Substitutions in a nanobody against a bacterial PIN domain nuclease

The target, a bacterial PIN domain nuclease: MRLLLDTHALLWALFTPVLLSTSMRHSVLDSANDIQVSIASLWEVAIKQSIGKLTLERPLQMEVVDSGFTFLDITPEHCAAYADLPLDKQHRDPFDRMLAVQARLEGCRLVSKDAKLDRYGVMRIW

The starting nanobody, numbered sequentially along its chain: QVQLQESGGGLVQAGGSLRLSCAASGITFRYLDAAWYRQTPGKQRERIAIITQVGKINYVDSVKGRFTISRDDAKNTMYLQMNSLIPEDTAVYYCNLKFPDADPDDQFWGRGTQVTVSS

The predicted pose of the binder on its target:
Amino acid sequence: MRLLLDTHALLWALFTPVLLSTSMRHSVLDSANDIQVSIASLWEVAIKQSIGKLTLERPLQMEVVDSGFTFLDITPEHCAAYADLPLDKQHRDPFDRMLAVQARLEGCRLVSKDAKLDRYGVMRIW
Amino acid sequence: QVQLQESGGGLVQAGGSLRLSCAASGITFRYLDAAWYRQTPGKQRERIAIITQVGKINYVDSVKGRFTISRDDAKNTMYLQMNSLIPEDTAVYYCNLKFPDADPDDQFWGRGTQVTVSS
Repeated sequence: MRLLLDTHALLWALFTPVLLSTSMRHSVLDSANDIQVSIASLWEVAIKQSIGKLTLERPLQMEVVDSGFTFLDITPEHCAAYADLPLDKQHRDPFDRMLAVQARLEGCRLVSKDAKLDRYGVMRIW
Repeated sequence: QVQLQESGGGLVQAGGSLRLSCAASGITFRYLDAAWYRQTPGKQRERIAIITQVGKINYVDSVKGRFTISRDDAKNTMYLQMNSLIPEDTAVYYCNLKFPDADPDDQFWGRGTQVTVSS
């Protein structure tokens, strides 16, 4: 299966796997799955690093490659589809909204603990 | 399995000092925010000190200048140095670990250690 990690699921998979559900821990390690990491998550983490809210011992992109995960680019089509997402005052995180768009357009299952993402019609798993 | 083990609590006279330790197993400390909470009977658990993954430190006013939080990520351990103790510091002290910006349900707690300050 193609599994797109949300940003928290990515960081947990890399650094604190105990925070993943038991099912998702197994799925991330299963070689039959293609574990994908969006550029949106790299960007969100870079922002947190730049404002002093997170430090990493190694560049995040190196951790992703070393774990056997693959990158998912943000395309012009993803950006266009983002504009059509319903506005919801309870969920405004632009990175999570982009991840939802990408999961739908790319046919990925979105690995996320956040049930609020269900409002975007994604195949969310946890 | 993630386990947090507090140590260093006990009975101490007012004006005295204690050093609490919290050792974590089953999880890497380096990427977590670490905090001390305390709870007295009949009250809600209160966060009294935090040291974040990036090294930022905050205290509640009632302990500023008397308590010092620190961490040793290589040992997966954090500490609370408690000086100039007063009877109002009597409580169960809890170690807490949380991934930065995580939901309240995504945190880990120790079992707590009793600190009793006699007058």

All structures and binding outcomes here are computed predictions, not measurements.

1. Problem: Would you expect D103->G to help this binder engage the target? Solution: No, predicted engagement seems unaffected. Neither aspartate nor glycine at this CDR3 position keeps a steady contact with the target. The starting design remains the running best.

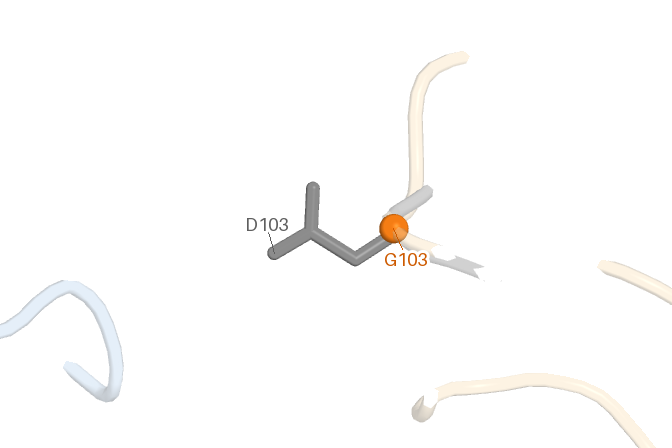
D103->G, with no target residue close enough to draw; close-ups show the old side chain in gray, the new in orange and target residues in blue. These views use one predicted model apiece and draw its polar contacts as dashes; the text follows the consensus of the predictions, so the two can differ.

2. Problem: Does V54->E reduce the binder's affinity for the target? Solution: Yes, predicted affinity falls sharply. V54, in CDR2, rests against target L54 and T55, and the mutant has no reliable bound pose. A charged carboxylate probably suits this partly nonpolar spot poorly, so valine stays.

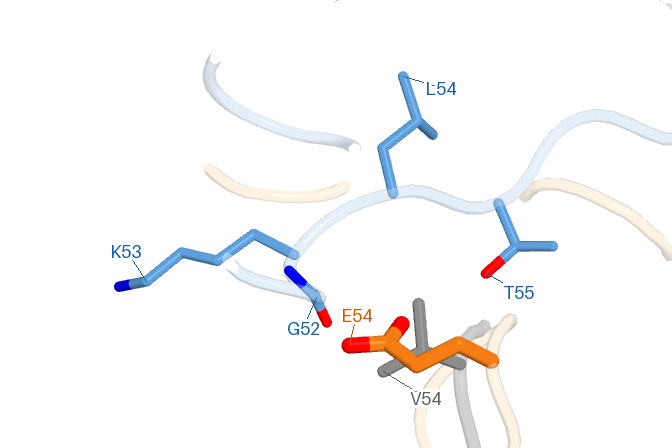
V54->E beside target G52, K53, L54 and T55.

3. Problem: Should I expect L32->P to leave binding intact, or change it? Solution: Change it, much for the worse, by prediction. L32 in CDR1 only grazes target T16, so that contact hardly explains why the mutant cannot be placed with confidence. Proline restricts the backbone and may distort the loop. Leucine stays.

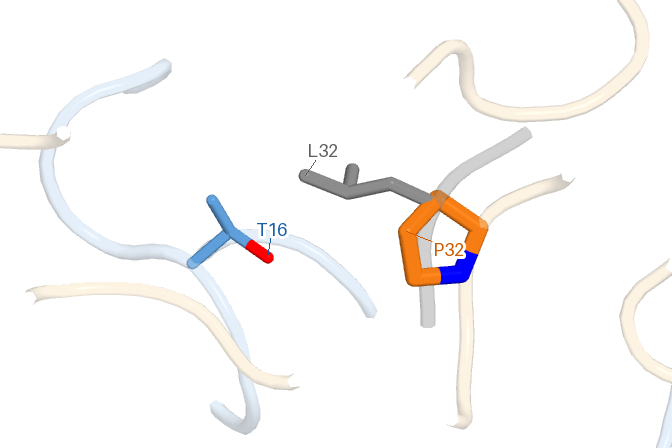
L32->P near target T16.

4. Problem: Suppose we introduce R30->N. What happens to binding? Solution: Predicted binding drops steeply. R30 in CDR1 hydrogen bonds to target T55 and lies against target E57, forming a salt bridge. Asparagine, short and neutral, probably cannot do both jobs, and no convincing complex emerges. Arginine stays.

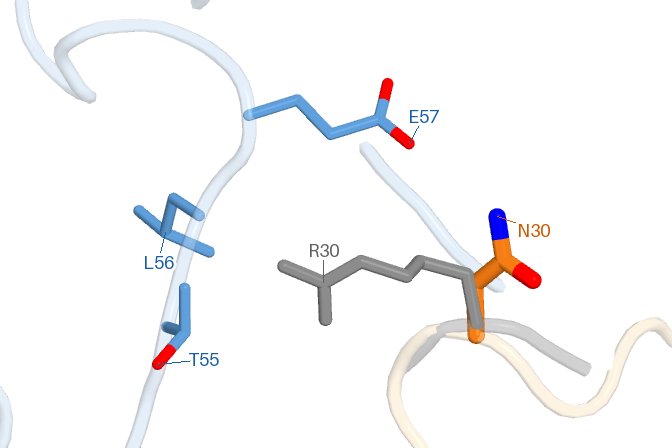
R30->N beside target T55, L56 and E57.

5. Problem: What is your verdict on F99->I: a help, a hindrance, or neither? Solution: A major predicted hindrance. F99 in CDR3 nestles against target H8, L11, W12 and L19, a largely hydrophobic helical surface. With isoleucine, the binder finds no dependable pose. Hydrophobicity alone seems insufficient without the ring's size and flat shape, and F99 is kept.

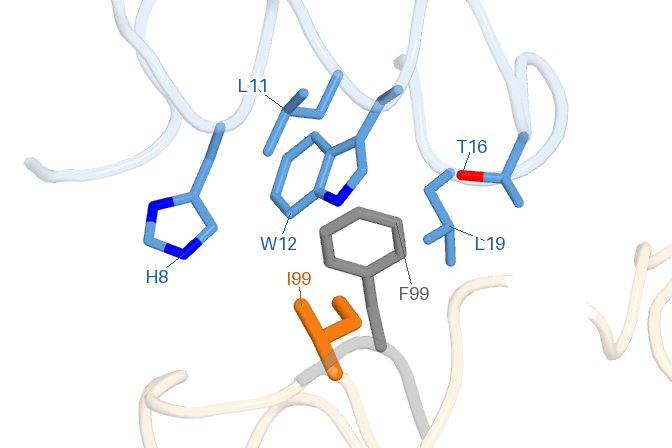
F99->I among target H8, L11, W12, T16 and L19.

6. Problem: Would you expect D106->T to help the binder engage the target? Solution: Yes, it is predicted to help. D106 in CDR3 lies against target W12 and K113, making a salt bridge with the lysine. Threonine gives up K113, keeps W12 and adds target L19. Its methyl group plausibly suits these nonpolar neighbors better than a carboxylate does. This mutant becomes the running best.

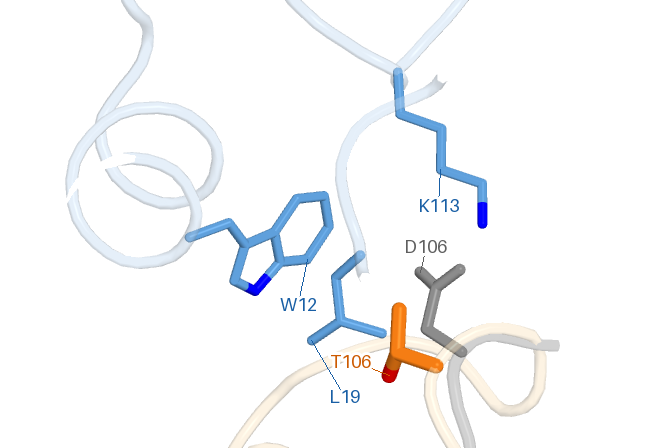
D106->T beside target W12, L19 and K113.

7. Problem: Does N58->D reduce affinity for the target? Solution: No, predicted affinity seems steady. This CDR2 position makes no lasting target contact with either side chain, so the added charge has no obvious partner. The running best is unchanged.

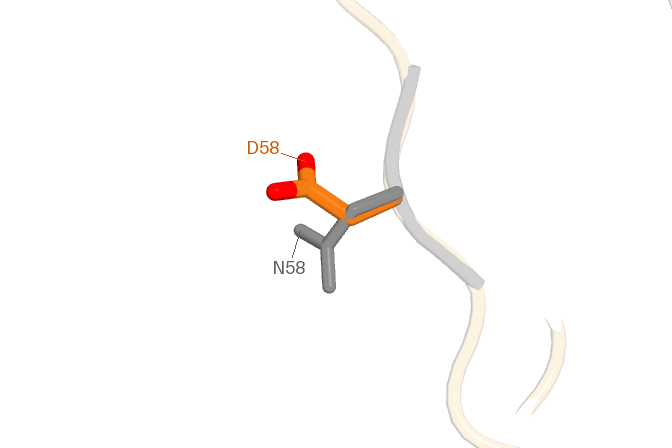
N58->D, with no target residue close enough to draw.

8. Problem: Should I expect A102->S to leave binding intact, or change it? Solution: Leave it intact, the prediction says. A102 in CDR3 merely brushes target H8 and W12, and serine brushes only H8. Such marginal contact probably contributes little either way. Alanine stays.

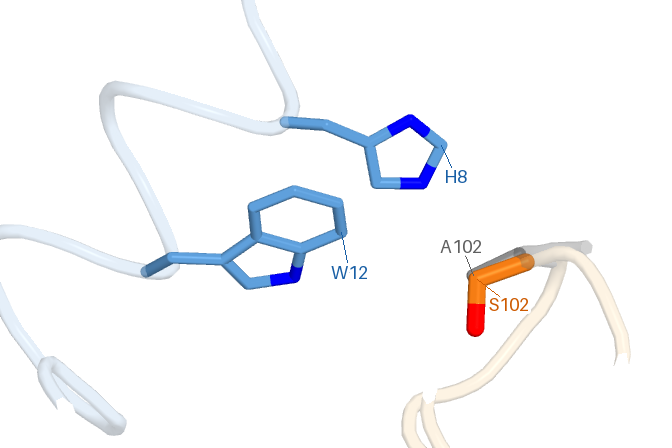
A102->S near target H8 and W12.

9. Problem: What happens to binding if we introduce R30->K? Solution: Predicted binding decreases. Lysine preserves the contact and salt bridge with target E57 but loses the hydrogen bond to target T55, and binder Q53 also loses a hydrogen bond to T55. Arginine's broad guanidinium group apparently serves both target residues in a way a single amine cannot. R30 is retained.

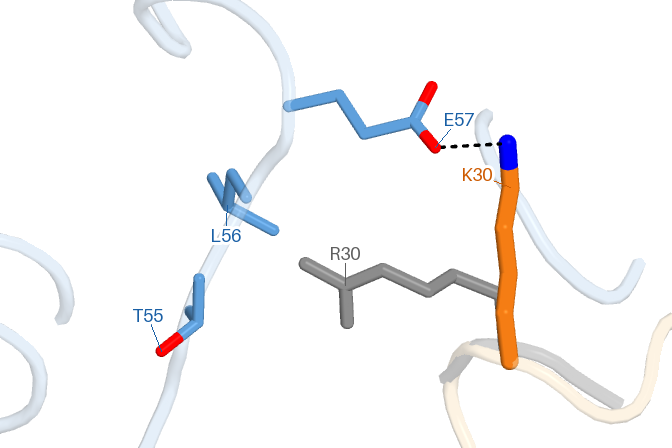
R30->K beside target T55, L56 and E57.

10. Problem: Are T28->I and V54->T together a help, a hindrance, or neither? Solution: A predicted hindrance. Binder position 28, in CDR1, skims target F15 and T16 before and after, while T54 touches target K53, L54 and T55 just as valine did. Elsewhere, binder Q53 gains contact with target L54, and binder T106 loses target L19. That loss may matter, but neither substitution can be blamed individually. Both are dropped.

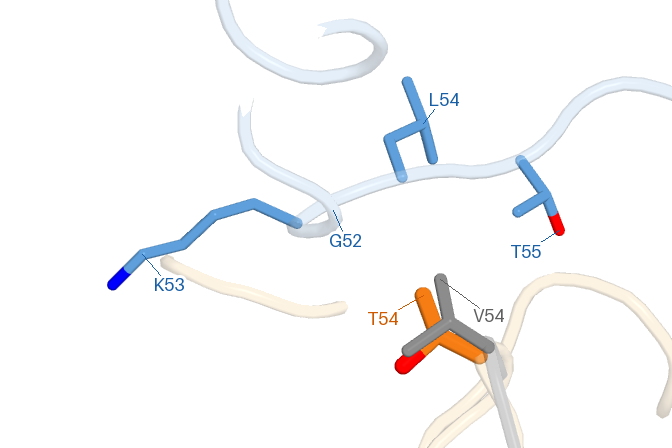
V54->T beside target G52, K53, L54 and T55.

11. Problem: Would you expect D101->G with T106->D to help engagement? Solution: No, the pair is predicted to hinder it severely. D101 in CDR3 forms a salt bridge with target K48 and hydrogen bonds through its backbone to target H8, while T106 rests on target W12 and L19. The mutant has no trustworthy pose. The starting design bound in the model with D106, which casts suspicion on the glycine, though this mutant does not isolate it. Neither is kept.

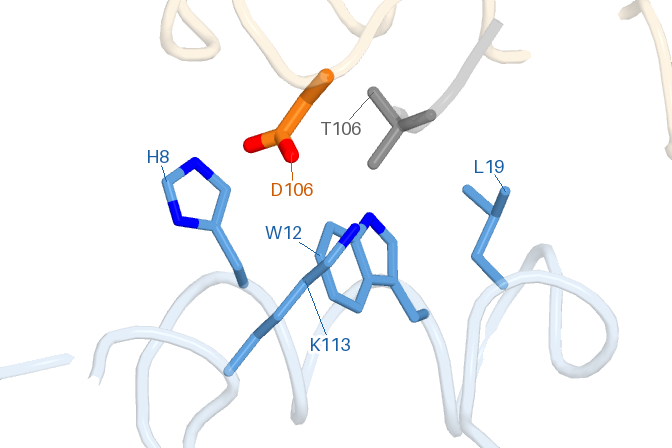
T106->D near target H8, W12, L19 and K113.

12. Problem: Does D101->N reduce affinity for the target? Solution: Yes, predicted affinity falls dramatically. Asparagine is about the size of aspartate but lacks the charge for a salt bridge with target K48, and the complex can no longer be modelled confidently. Glycine lacked that charge too, so the carboxylate looks important, whether for pairing with the target or for shaping CDR3. D101 stays.

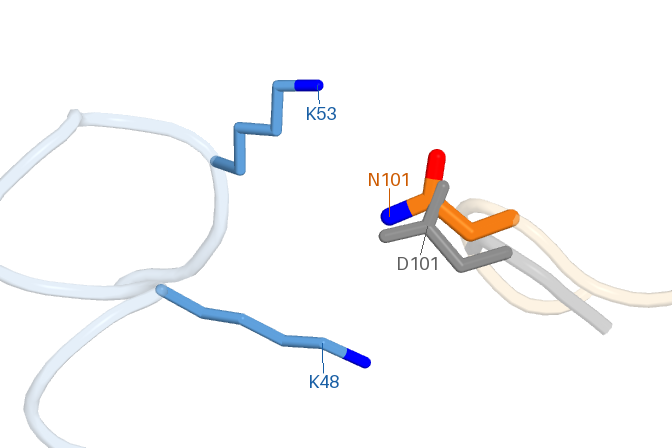
D101->N laid onto the running best's pose, near target K48 and K53.

13. Problem: Should I expect F29->L with N58->D to leave binding intact, or change it? Solution: Change it, for the better, by prediction. Neither position touches the target steadily, before or after, but binder R30 gains a hydrogen bond to the backbone of target T55. N58->D alone was neutral, which points to F29->L or the combination, perhaps through a small adjustment of CDR1. Both substitutions enter the running best.

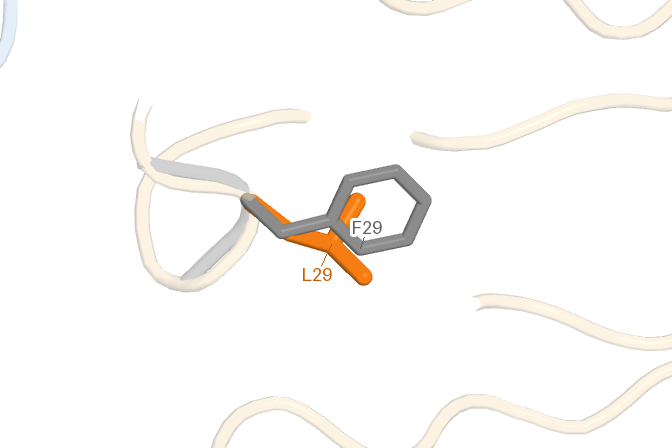
F29->L, with no target residue close enough to draw.

14. Problem: Suppose we introduce R30->K into this running best. What happens? Solution: Predicted binding decreases. Lysine still pairs with target E57, but arginine's hydrogen bonds to the side chain and backbone of target T55 disappear, and binder Y31 loses contact with target L56. Again, positive charge seems to be only part of the job. Arginine stays.

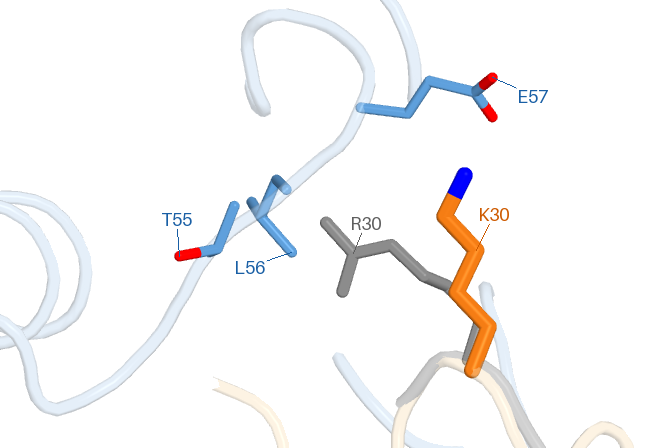
R30->K in the L29 and D58 background, beside target T55, L56 and E57.

15. Problem: What is your verdict on A102->S in this background: a help, a hindrance, or neither? Solution: Neither, really, as modelled. Both side chains only graze target H8, and the hydroxyl finds no new partner. The running best keeps alanine.

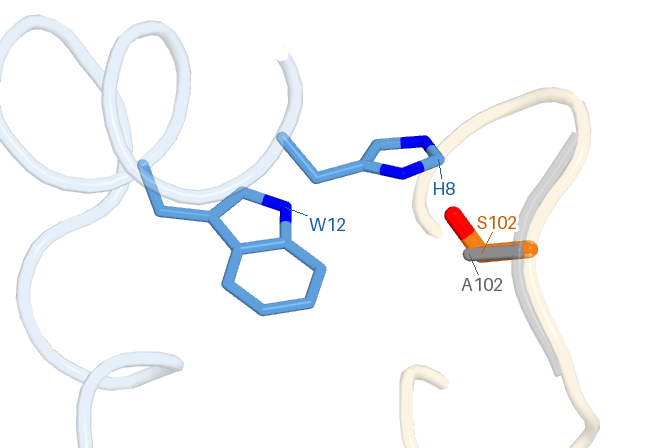
A102->S near target H8 and W12.

16. Problem: Would you expect Y31->P to help the binder engage the target? Solution: No, it is predicted to hinder engagement badly. Y31 in CDR1 lies against target F15 and L56, and the mutant yields no credible pose. Proline removes the aromatic ring and constrains the backbone next to binder R30, and either effect could be responsible. Tyrosine stays.

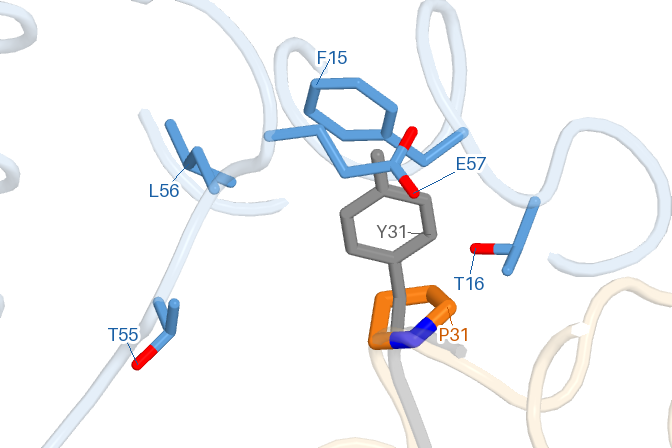
Y31->P beside target F15, T16, T55, L56 and E57.

17. Problem: Does D103->G reduce the affinity of the current running best? Solution: No, predicted affinity increases. Neither residue holds a steady target contact, so direct contacts do not explain the gain. Glycine may let CDR3 settle differently. The same substitution was neutral in the starting design, suggesting that its effect depends on the other changes. It is carried forward.

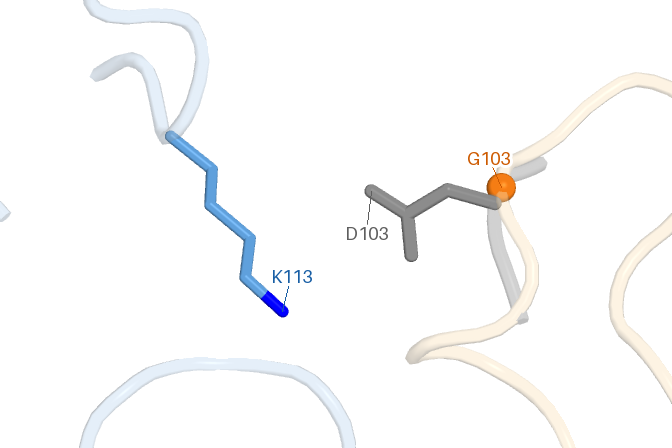
D103->G near target K113.

The best design overall carries F29->L, N58->D, D103->G and D106->T. It has a confidently modelled interface and is predicted to bind far better than the starting nanobody.

Its sequence: QVQLQESGGGLVQAGGSLRLSCAASGITLRYLDAAWYRQTPGKQRERIAIITQVGKIDYVDSVKGRFTISRDDAKNTMYLQMNSLIPEDTAVYYCNLKFPDAGPDTQFWGRGTQVTVSS

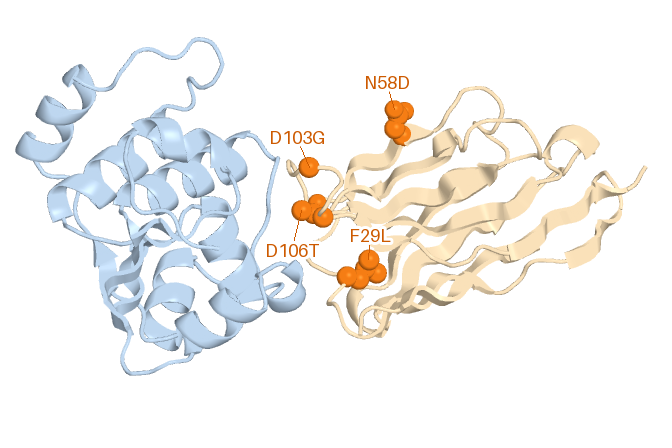
The final complex, with the target in pale blue, the binder in pale orange and side chains that differ from the start as orange spheres.

So what does this target want from a binder? On its helical surface, the predictions favor aromatic and nonpolar packing: binder F99 against target H8, L11, W12 and L19, and binder Y31 against target F15 and L56. Threonine does better than aspartate at binder 106, beside target W12 and L19. Binder V2, I27 and F108 add contacts around target V18 and L19, though none was varied.

Along the target loop from K53 to E57, the predictions favor arginine at binder 30, reaching both T55 and E57, and valine at binder 54. Binder Q53, also untested, adds hydrogen bonds to target T55. Aspartate is favored at binder 101, although the final model shows only its backbone bond to target H8, without the earlier K48 salt bridge. In that model, target K113 pairs with binder D105.

The predictions argue against proline at binder 31 or 32, glutamate at 54, lysine or asparagine at 30, isoleucine at 99 and asparagine at 101. Binder 102 accepts alanine or serine. Positions with no steady contact, such as binder 29 and 103, are worth exploring, and a neutral substitution can be worth retesting once the rest of the design has changed.